The target was a secreted protein/lipoprotein from Frankiaceae.

Target sequence: MAPVGAATLAAYRGMWEDWVALAATGDYQNPRLANHASGRALSLIYKAIYKDRAAGLHSEGRPVLSPKIVAMTPESSPDRATVSDCVDTSPWVSVRSTGERQADSPSGRHAVQALAVLGNGMWKVDQLVIQDLGTC

Starting binder sequence: SILEKLREILGGIASEEDIEFIAEQFERLRNAPEEEAERALALFVALTGASPETEARLRGFLEEVRAEN

Predicted structure:
């Protein structure tokens, strides 16, 4: 894999690591959320953590990722990349502050598409689409 | 209202959905610690891509909302 492709996938995985870490504490206002995400992707993650926190929930565990780069543009000096993934959320669960597991939270495999964008020497995921359970 | 003012500041910059979400957050931030308000503002700027001028308007309005407390 070309070095630029490796950097892109590192940013994509970094976004998930940031999400997982902050969802564990409900710390949805931590600037770490923006380390690997911007635009609509950042909006989605912020809202997801906020919504869980407001419902008295936090997350435990982490999803299983299997990302691959679908395309990078322009070819000679890429500053955009499309990433495709099948994210398994089964080991990533919502838990009430009392320790009680959220009883009817669906989990499993979700098809994911991400648009990563290079800006100021840094790759970030700018758009993120997480499809319904069972789409991969 | 908070929502109407935020539409003035962020119209054409952020989606209506994001504006409504930020308005909800401004209500919560009325009584939040200053550090929490500062962190939230930074994330709203990152979320909307606000220019320094727009950021200053958001900051000024948030300060007005918090001063009403």
């Amino acid at each position: 894999m070309a070095p630029v492709g490796a950097a892109t996938l590192a940013a994509y995985r970094g976004m998930w690591e940031d999400w997982v870490a902050l969802a564990a504490t409900g710390d949805y206002q931590n600037p770490r959320l923006a380390n690997h995400a911007s635009g609509r992707a950042l909006s989605l993650i912020y809202k997801a953590i906020y919504k869980d926190r407001a419902a008295g929930l936090h997350s435990e565990g982490r999803p299983v990722l299997s990302p691959k780069i679908v395309a990078m543009t322009p070819e000679s000096s890429p500053d955009r990349a499309t990433v495709s993934d099948c994210v398994d959320t089964s080991p990533w669960v919502s838990v009430r502050s009392t320790g009680e597991r959220q009883a009817d939270s669906p989990s499993g495999r979700h098809a994911v598409q991400a648009l990563a964008v290079l800006g100021n020497g840094m790759w970030k995921v700018d758009q993120l689409v997480i499809q319904d359970l069972g789409t991969c | 209202s908070i929502l109407e003012k935020l539409r003035e500041i962020l119209g054409g910059i952020a989606s209506e959905e994001d504006i409504e979400f930020i308005a909800e957050q401004f209500e919560r931030l009325r009584n939040a610690p200053e550090e929490e308000a500062e962190r939230a503002l930074a994330l709203f700027v990152a979320l909307t891509g606000a220019s320094p001028e727009t950021e200053a308007r958001l900051r000024g309005f948030l300060e007005e909302v918090r001063a009403e407390n």

All structures were computer models, and every effect on binding was predicted from them rather than measured.

## Design 1: D18L and E36A

The starting binder served as the initial reference. D18L replaced a helix 2 aspartate that hydrogen-bonded to target Ser43 and formed a salt bridge with Lys47, while E36A shortened a helix 3 glutamate lying against target Gln29. The design ranked worse and could not be placed reliably on the target. Loss of the aspartate's polar contacts may have contributed.

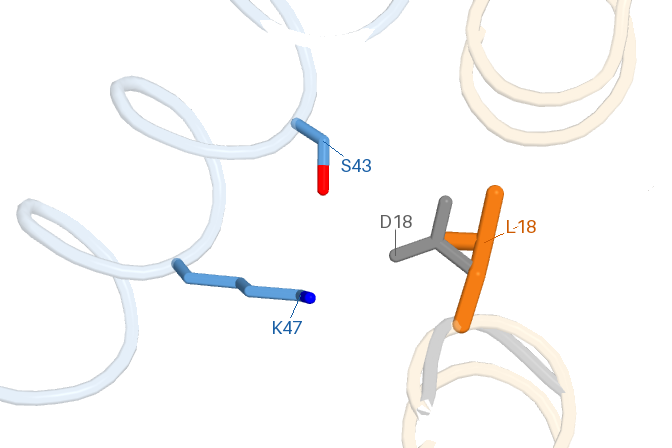
D18L is overlaid on the reference pose, with the old side chain in gray, the new one in orange, and target Ser43 and Lys47 in blue. Here and below, any dashes link polar atoms that lie close in one sampled model; the text counts only contacts that most of the models share.

## Design 2: F21Y and R39K

F21Y added a hydroxyl to a helix 2 ring that rested against target Tyr46, Lys47 and Tyr50. R39K changed a helix 3 arginine that only grazed target Gln29 and Pro31. Predicted affinity fell, and no dependable binding geometry emerged. The hydroxyl may have been costly to bury, although the lysine could also have been responsible.

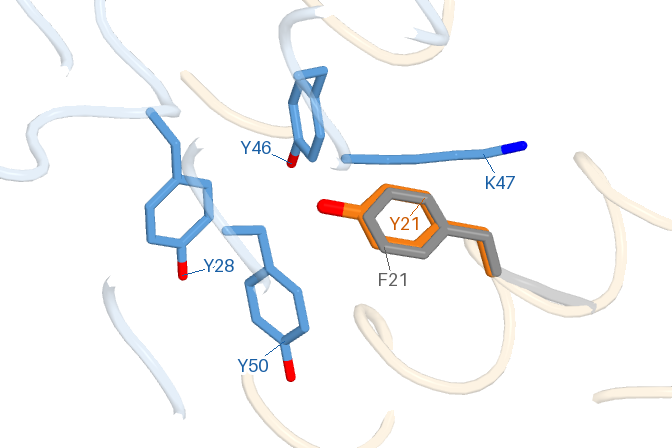
F21Y is overlaid on the reference pose beside target Tyr28, Tyr46, Lys47 and Tyr50.

## Design 3: L29K

L29K replaced a helix 2 leucine in marginal contact with target Gln29. The substitution was predicted to be tolerated, ranking about level with the reference, and was not retained.

The lysine hydrogen-bonded to target Gln29, binder Arg39 met target Pro31, and binder Ala46 gained a backbone hydrogen bond to target Gly39. However, binder Glu36 lost its packing against Gln29, and binder Arg28 switched its hydrogen bond from target Tyr28 to Tyr50. These gains and losses may have cancelled out.

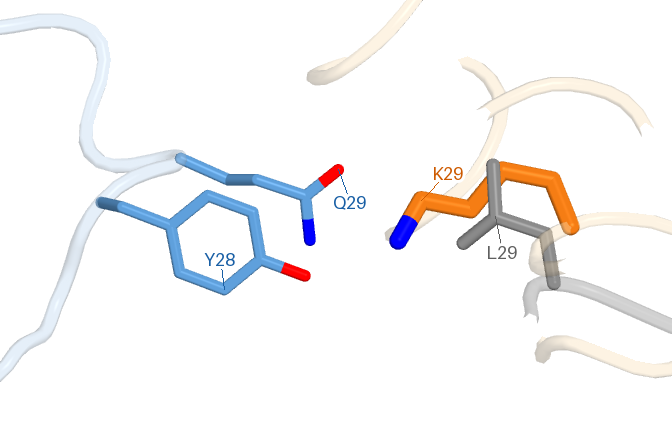
L29K is shown with target Tyr28 and Gln29.

## Design 4: F21W and L47Y

F21W enlarged the ring lying against target Tyr46, Lys47 and Tyr50, and L47Y replaced a helix 3 leucine that touched target Ser43. Together they were predicted to be damaging. The binder's placement became uncertain, possibly because one or both of the bulkier side chains could not fit against the target helix.

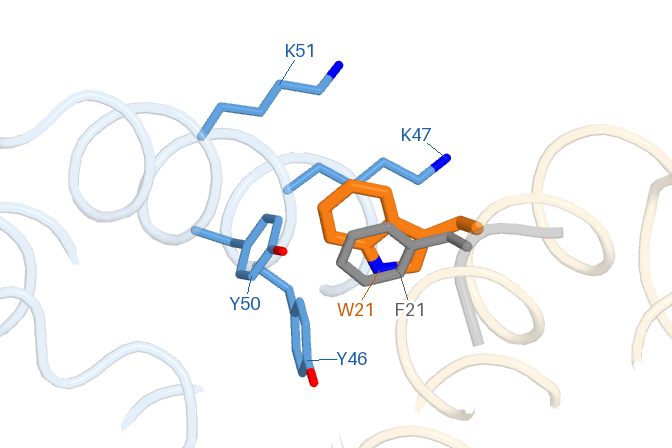
F21W is shown with target Tyr46, Lys47, Tyr50 and Lys51.

## Design 5: D18L and Q25I

D18L removed the carboxylate that engaged target Ser43 and Lys47, this time alongside Q25I, at a helix 2 glutamine resting on target Tyr50. The modelled interaction became weaker, with no well-defined bound arrangement. The substitution shared with Design 1 suggested that leucine suited this polar site poorly, but neither design tested it alone.

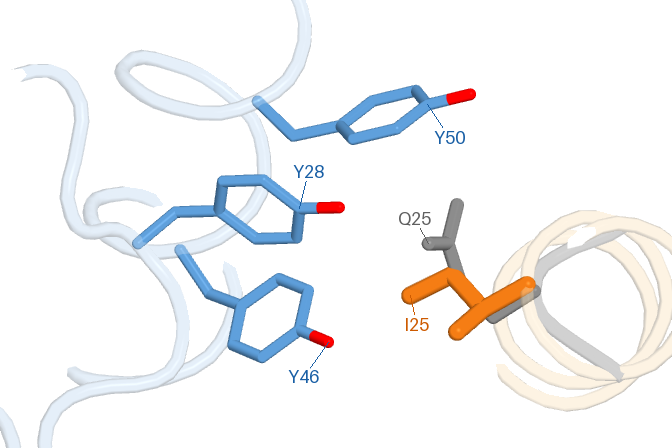
Q25I is superimposed on the reference pose near target Tyr28, Tyr46 and Tyr50.

## Design 6: D18Y and Q25I

D18Y put an aromatic ring in place of the aspartate bound to target Ser43 and Lys47, and Q25I again replaced the glutamine against target Tyr50. This pair ranked worse than the reference and gave no trustworthy complex. Tyrosine can form hydrogen bonds but lacks the charge for a salt bridge, which may have mattered, as may the branched isoleucine.

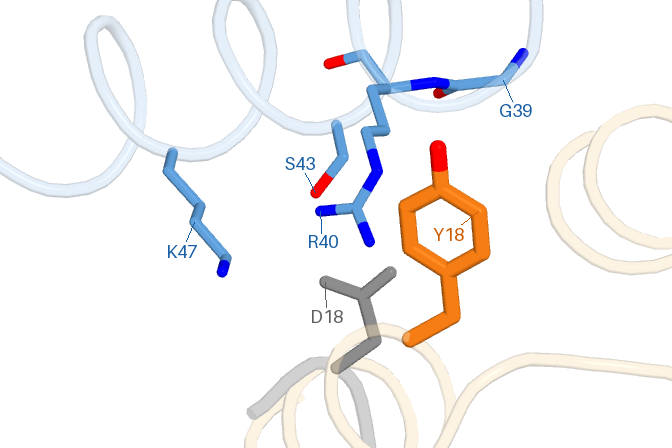
D18Y is shown with target Gly39, Arg40, Ser43 and Lys47.

## Design 7: E17Q and F44L

E17Q neutralized a helix 2 glutamate that formed a salt bridge with target Lys47. F44L removed a helix 3 ring that lightly touched target Tyr46. Predicted affinity dropped, and the model was too uncertain to assign new contacts. Loss of the charge pair was a plausible cause, though inseparable from loss of the ring.

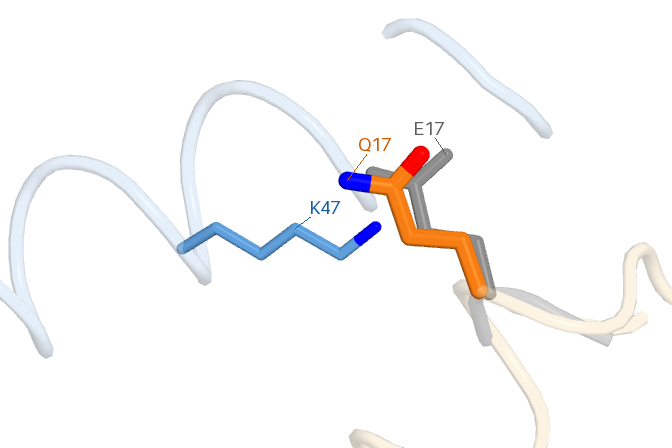
E17Q is shown beside target Lys47.

## Design 8: L47M

L47M exchanged the helix 3 leucine that contacted target Ser43 for methionine. The modelled interaction became much stronger, and this design became the reference.

Methionine kept the contact with target Ser43 and also reached Leu42 and Tyr46. Elsewhere, binder Arg28 gained a hydrogen bond to target Tyr46, binder Arg39 settled against target Pro31, and the backbones of binder Ala46 and target Gly39 formed a hydrogen bond. The longer, unbranched, nonpolar side chain probably followed the surface of the target helix more closely, helping the rest of the binder to seat.

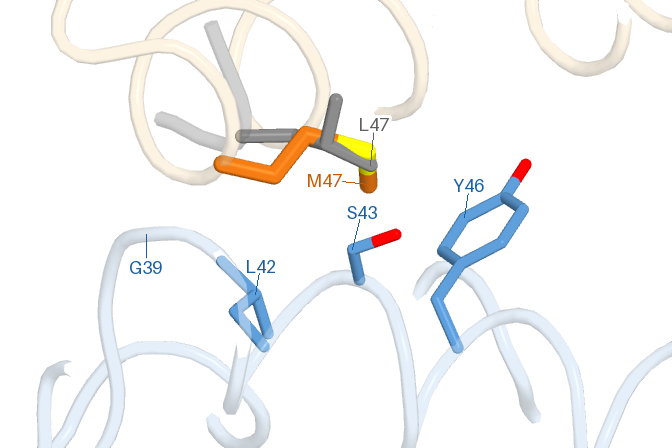
L47M is shown with target Gly39, Leu42, Ser43 and Tyr46.

## Design 9: A46Y

A46Y enlarged the helix 3 alanine whose backbone hydrogen-bonded to that of target Gly39. The substitution was predicted to be damaging. The backbone bond persisted and the ring added packing against target Ala34 and Leu42, so the contacts did not explain the result.

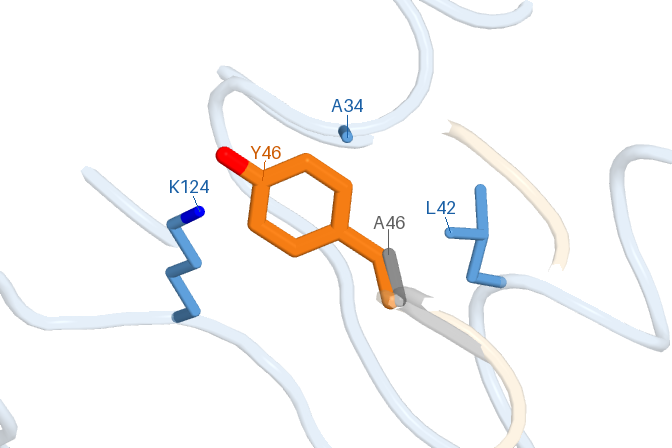
A46Y is shown with target Ala34, Leu42 and Lys124.

## Design 10: S15P and E17D

S15P replaced a loop serine that had no stable target contact, and E17D shortened the glutamate paired with target Lys47. Predicted affinity rose, and both substitutions joined L47M in the new reference.

The proline lay against target Arg40, while the new aspartate formed salt bridges with both Arg40 and Lys47. Binder Asp18 also gained a salt bridge to Arg40. Proline may have stiffened the approach to helix 2, and the shorter acid may have sat better between the basic residues, but their contributions were not separated.

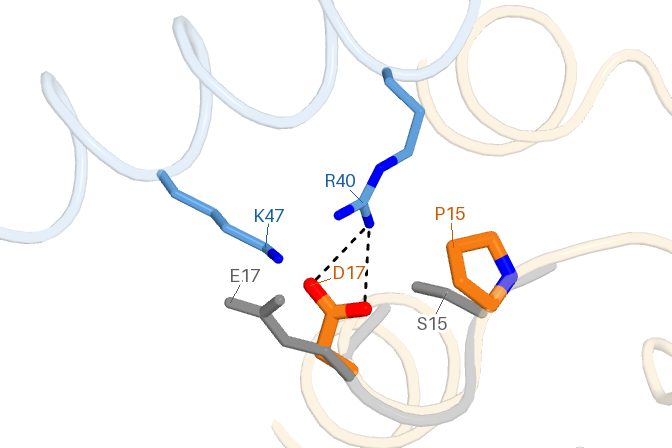
S15P and E17D are shown with target Arg40 and Lys47.

## Design 11: Q25F and A40H

Q25F replaced the glutamine that now lay against target Tyr46 and Tyr50. A40H enlarged a helix 3 alanine that only brushed target Gln29 and Tyr46. The design ranked far worse.

The phenylalanine contacted target Tyr28, Tyr46 and Tyr50, and the histidine touched Gln29 and Tyr46, hydrogen-bonding to the latter. Binder Arg28, however, lost its packing against target Tyr28 and its hydrogen bonds to Tyr28 and Gln29. One or both rings may have displaced an arginine whose contacts were worth more than their own.

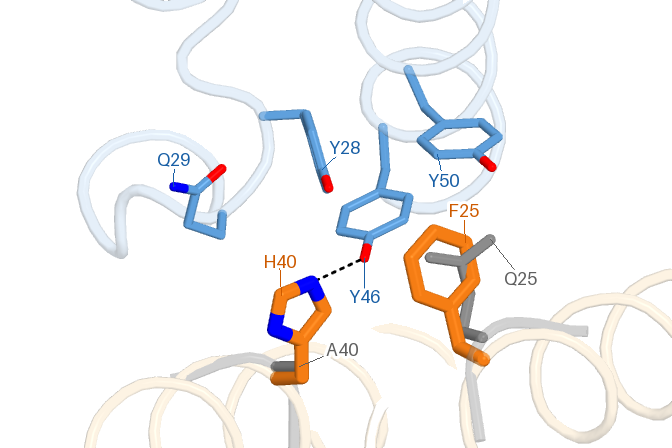
Q25F and A40H are shown with target Tyr28, Gln29, Tyr46 and Tyr50.

## Design 12: M47H

M47H replaced the methionine lying across target Leu42, Ser43 and Tyr46. Predicted affinity fell sharply, and the binder no longer had a well-determined position. A rigid, polar ring probably could not reproduce the fit of a flexible, nonpolar chain.

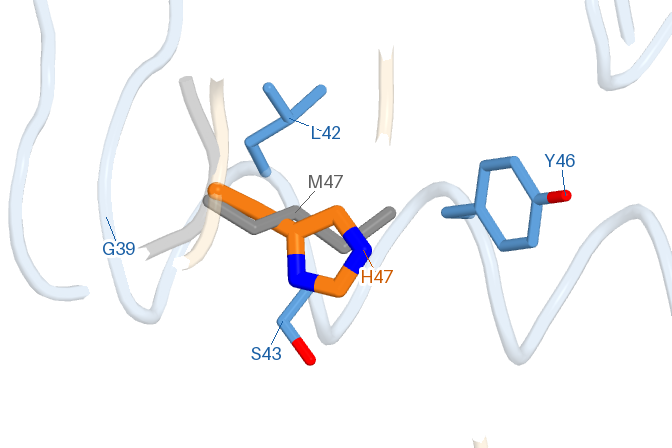
M47H is shown with target Gly39, Leu42, Ser43 and Tyr46.

## Design 13: D17S and R39I

D17S removed an acid that bridged target Arg40 and Lys47, and R39I replaced the arginine resting on target Pro31. The result was a much weaker modelled interaction.

The serine scarcely reached Lys47, binder Asp18 lost its salt bridge to Arg40, and binder Gln25 lost contact with target Tyr46. Because the isoleucine still touched Pro31 and also met target Gln29, disrupted charge pairing seemed the likelier cause, though it was not isolated.

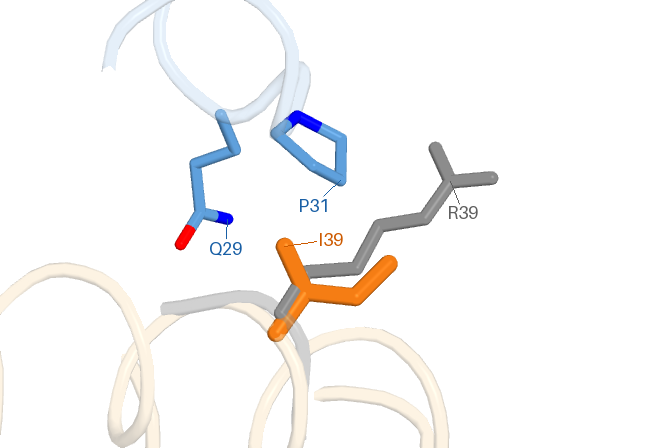
R39I is shown beside target Gln29 and Pro31.

## Design 14: D18E and F44S

D18E lengthened the aspartate that engaged target Arg40, Ser43 and Lys47. F44S removed a ring that, in this reference, rested against target Tyr46. The combination ranked worse.

The glutamate kept bonds to Arg40 and Ser43 but not Lys47, and the new serine made no lasting target contact. Binder Glu24 gained packing and a hydrogen bond with target Tyr50, and binder Arg39 reached target Gln29. Against this, binder Asp17 lost its salt bridge to Arg40, binder Gln25 its packing with Tyr46, and binder Arg28 its hydrogen bond to Gln29. The longer acid, the missing ring or both may have shifted the interface.

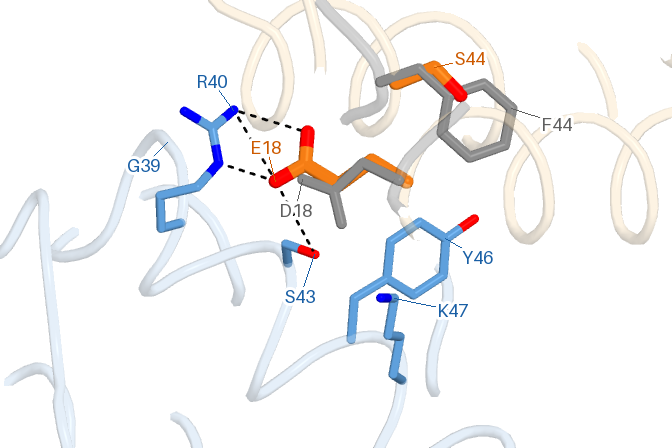
D18E and F44S are shown with target Gly39, Arg40, Ser43, Tyr46 and Lys47.

## Design 15: D18T and R28W

D18T removed the charge facing target Arg40, Ser43 and Lys47. R28W replaced the helix 2 arginine that hydrogen-bonded to target Tyr28, Gln29 and Tyr46. The pair was predicted to be severely damaging.

The threonine only skimmed Ser43 and Lys47, and the tryptophan found no stable partner. Binder Glu36 also lost its hydrogen bond to Gln29, and binder Arg39 its contact with target Pro31. The size of the decline probably reflected losing polar contacts in separate regions at once.

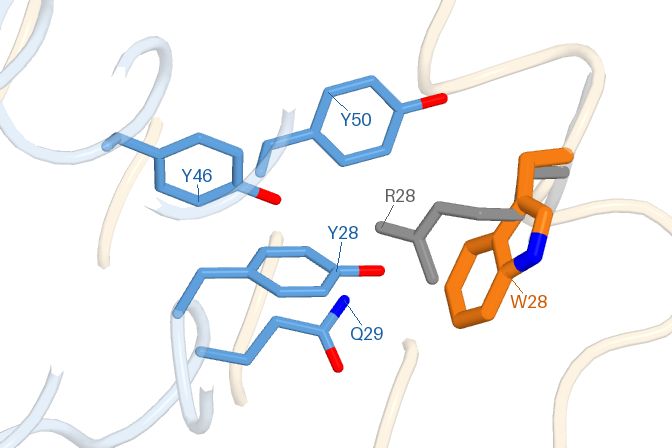
R28W is shown with target Tyr28, Gln29, Tyr46 and Tyr50.

## Design 16: L41Y and G60A

L41Y in helix 3 and G60A in helix 4 changed residues with no persistent target contact. Predicted affinity declined. Neither new side chain engaged the target, but binder Arg39 lost contact with target Pro31. An indirect effect on the packing of the binder's helices was possible, though the contacts gave no clear explanation.

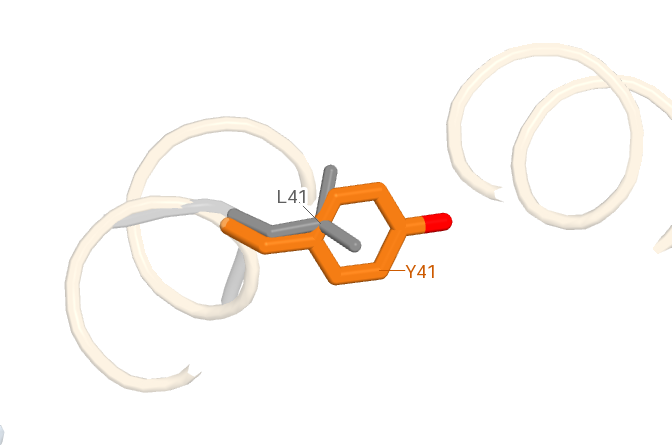
L41Y is shown with no target residue near enough to be drawn.

## Design 17: E36K and M47R

E36K reversed the charge of the glutamate that touched and hydrogen-bonded to target Gln29. M47R replaced the methionine against target Leu42, Ser43 and Tyr46. The design ranked far worse, and no reliable complex was obtained. Arginine is long and flexible like methionine, but its charge was probably costly to bury, and the more positive binder may have been repelled by target Arg40 and Lys47.

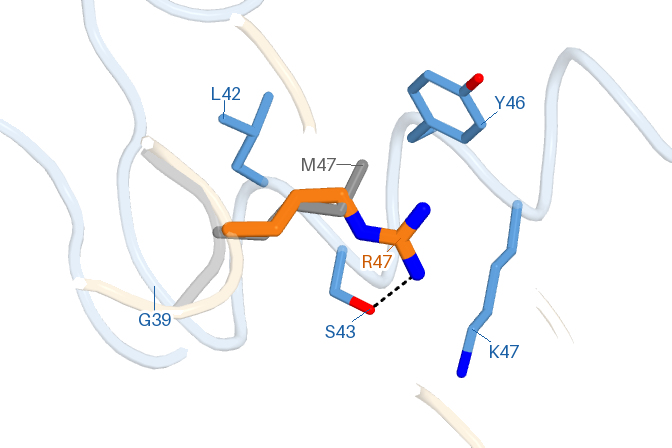
M47R is shown with target Gly39, Leu42, Ser43, Tyr46 and Lys47.

## Final design and interface preferences

Design 10, carrying S15P, E17D and L47M, was the best overall. It ranked far better than the starting binder, and its interface was predicted with confidence.

Final binder sequence: SILEKLREILGGIAPEDDIEFIAEQFERLRNAPEEEAERALALFVAMTGASPETEARLRGFLEEVRAEN

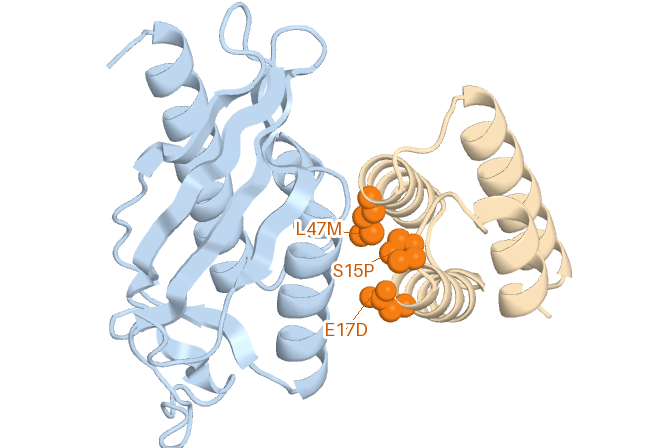
The final complex is shown with the target in pale blue, the binder in pale orange, and the side chains from S15P, E17D and L47M as orange spheres.

The predictions most clearly favored a flexible, nonpolar side chain at binder position 47, against target Leu42, Ser43 and Tyr46. Methionine ranked far above leucine and histidine in direct comparisons, and designs containing tyrosine or arginine there also fared poorly. At binder position 46, a small alanine was preferred to tyrosine, with the backbone bonding to target Gly39.

Facing target Arg40 and Lys47, the predictions favored short acids at binder positions 17 and 18, together with Pro15. Around target Tyr28, Gln29, Tyr46 and Tyr50, they favored keeping the binder's aromatic Phe21 and Phe44, its Gln25, and its hydrogen-bonding Arg28 and Glu36. These preferences rested on paired substitutions and were less certain individually. Binder Arg39 on target Pro31 completed the interface, along with binder Leu43, which was never varied, on target Gln29, Leu33 and Tyr46.

The changes to avoid, by these predictions, were neutralizing the acids at binder positions 17 and 18, placing a ring or charge at position 47, and replacing or crowding Arg28. Larger aromatic side chains were disfavored even in designs where they made new contacts.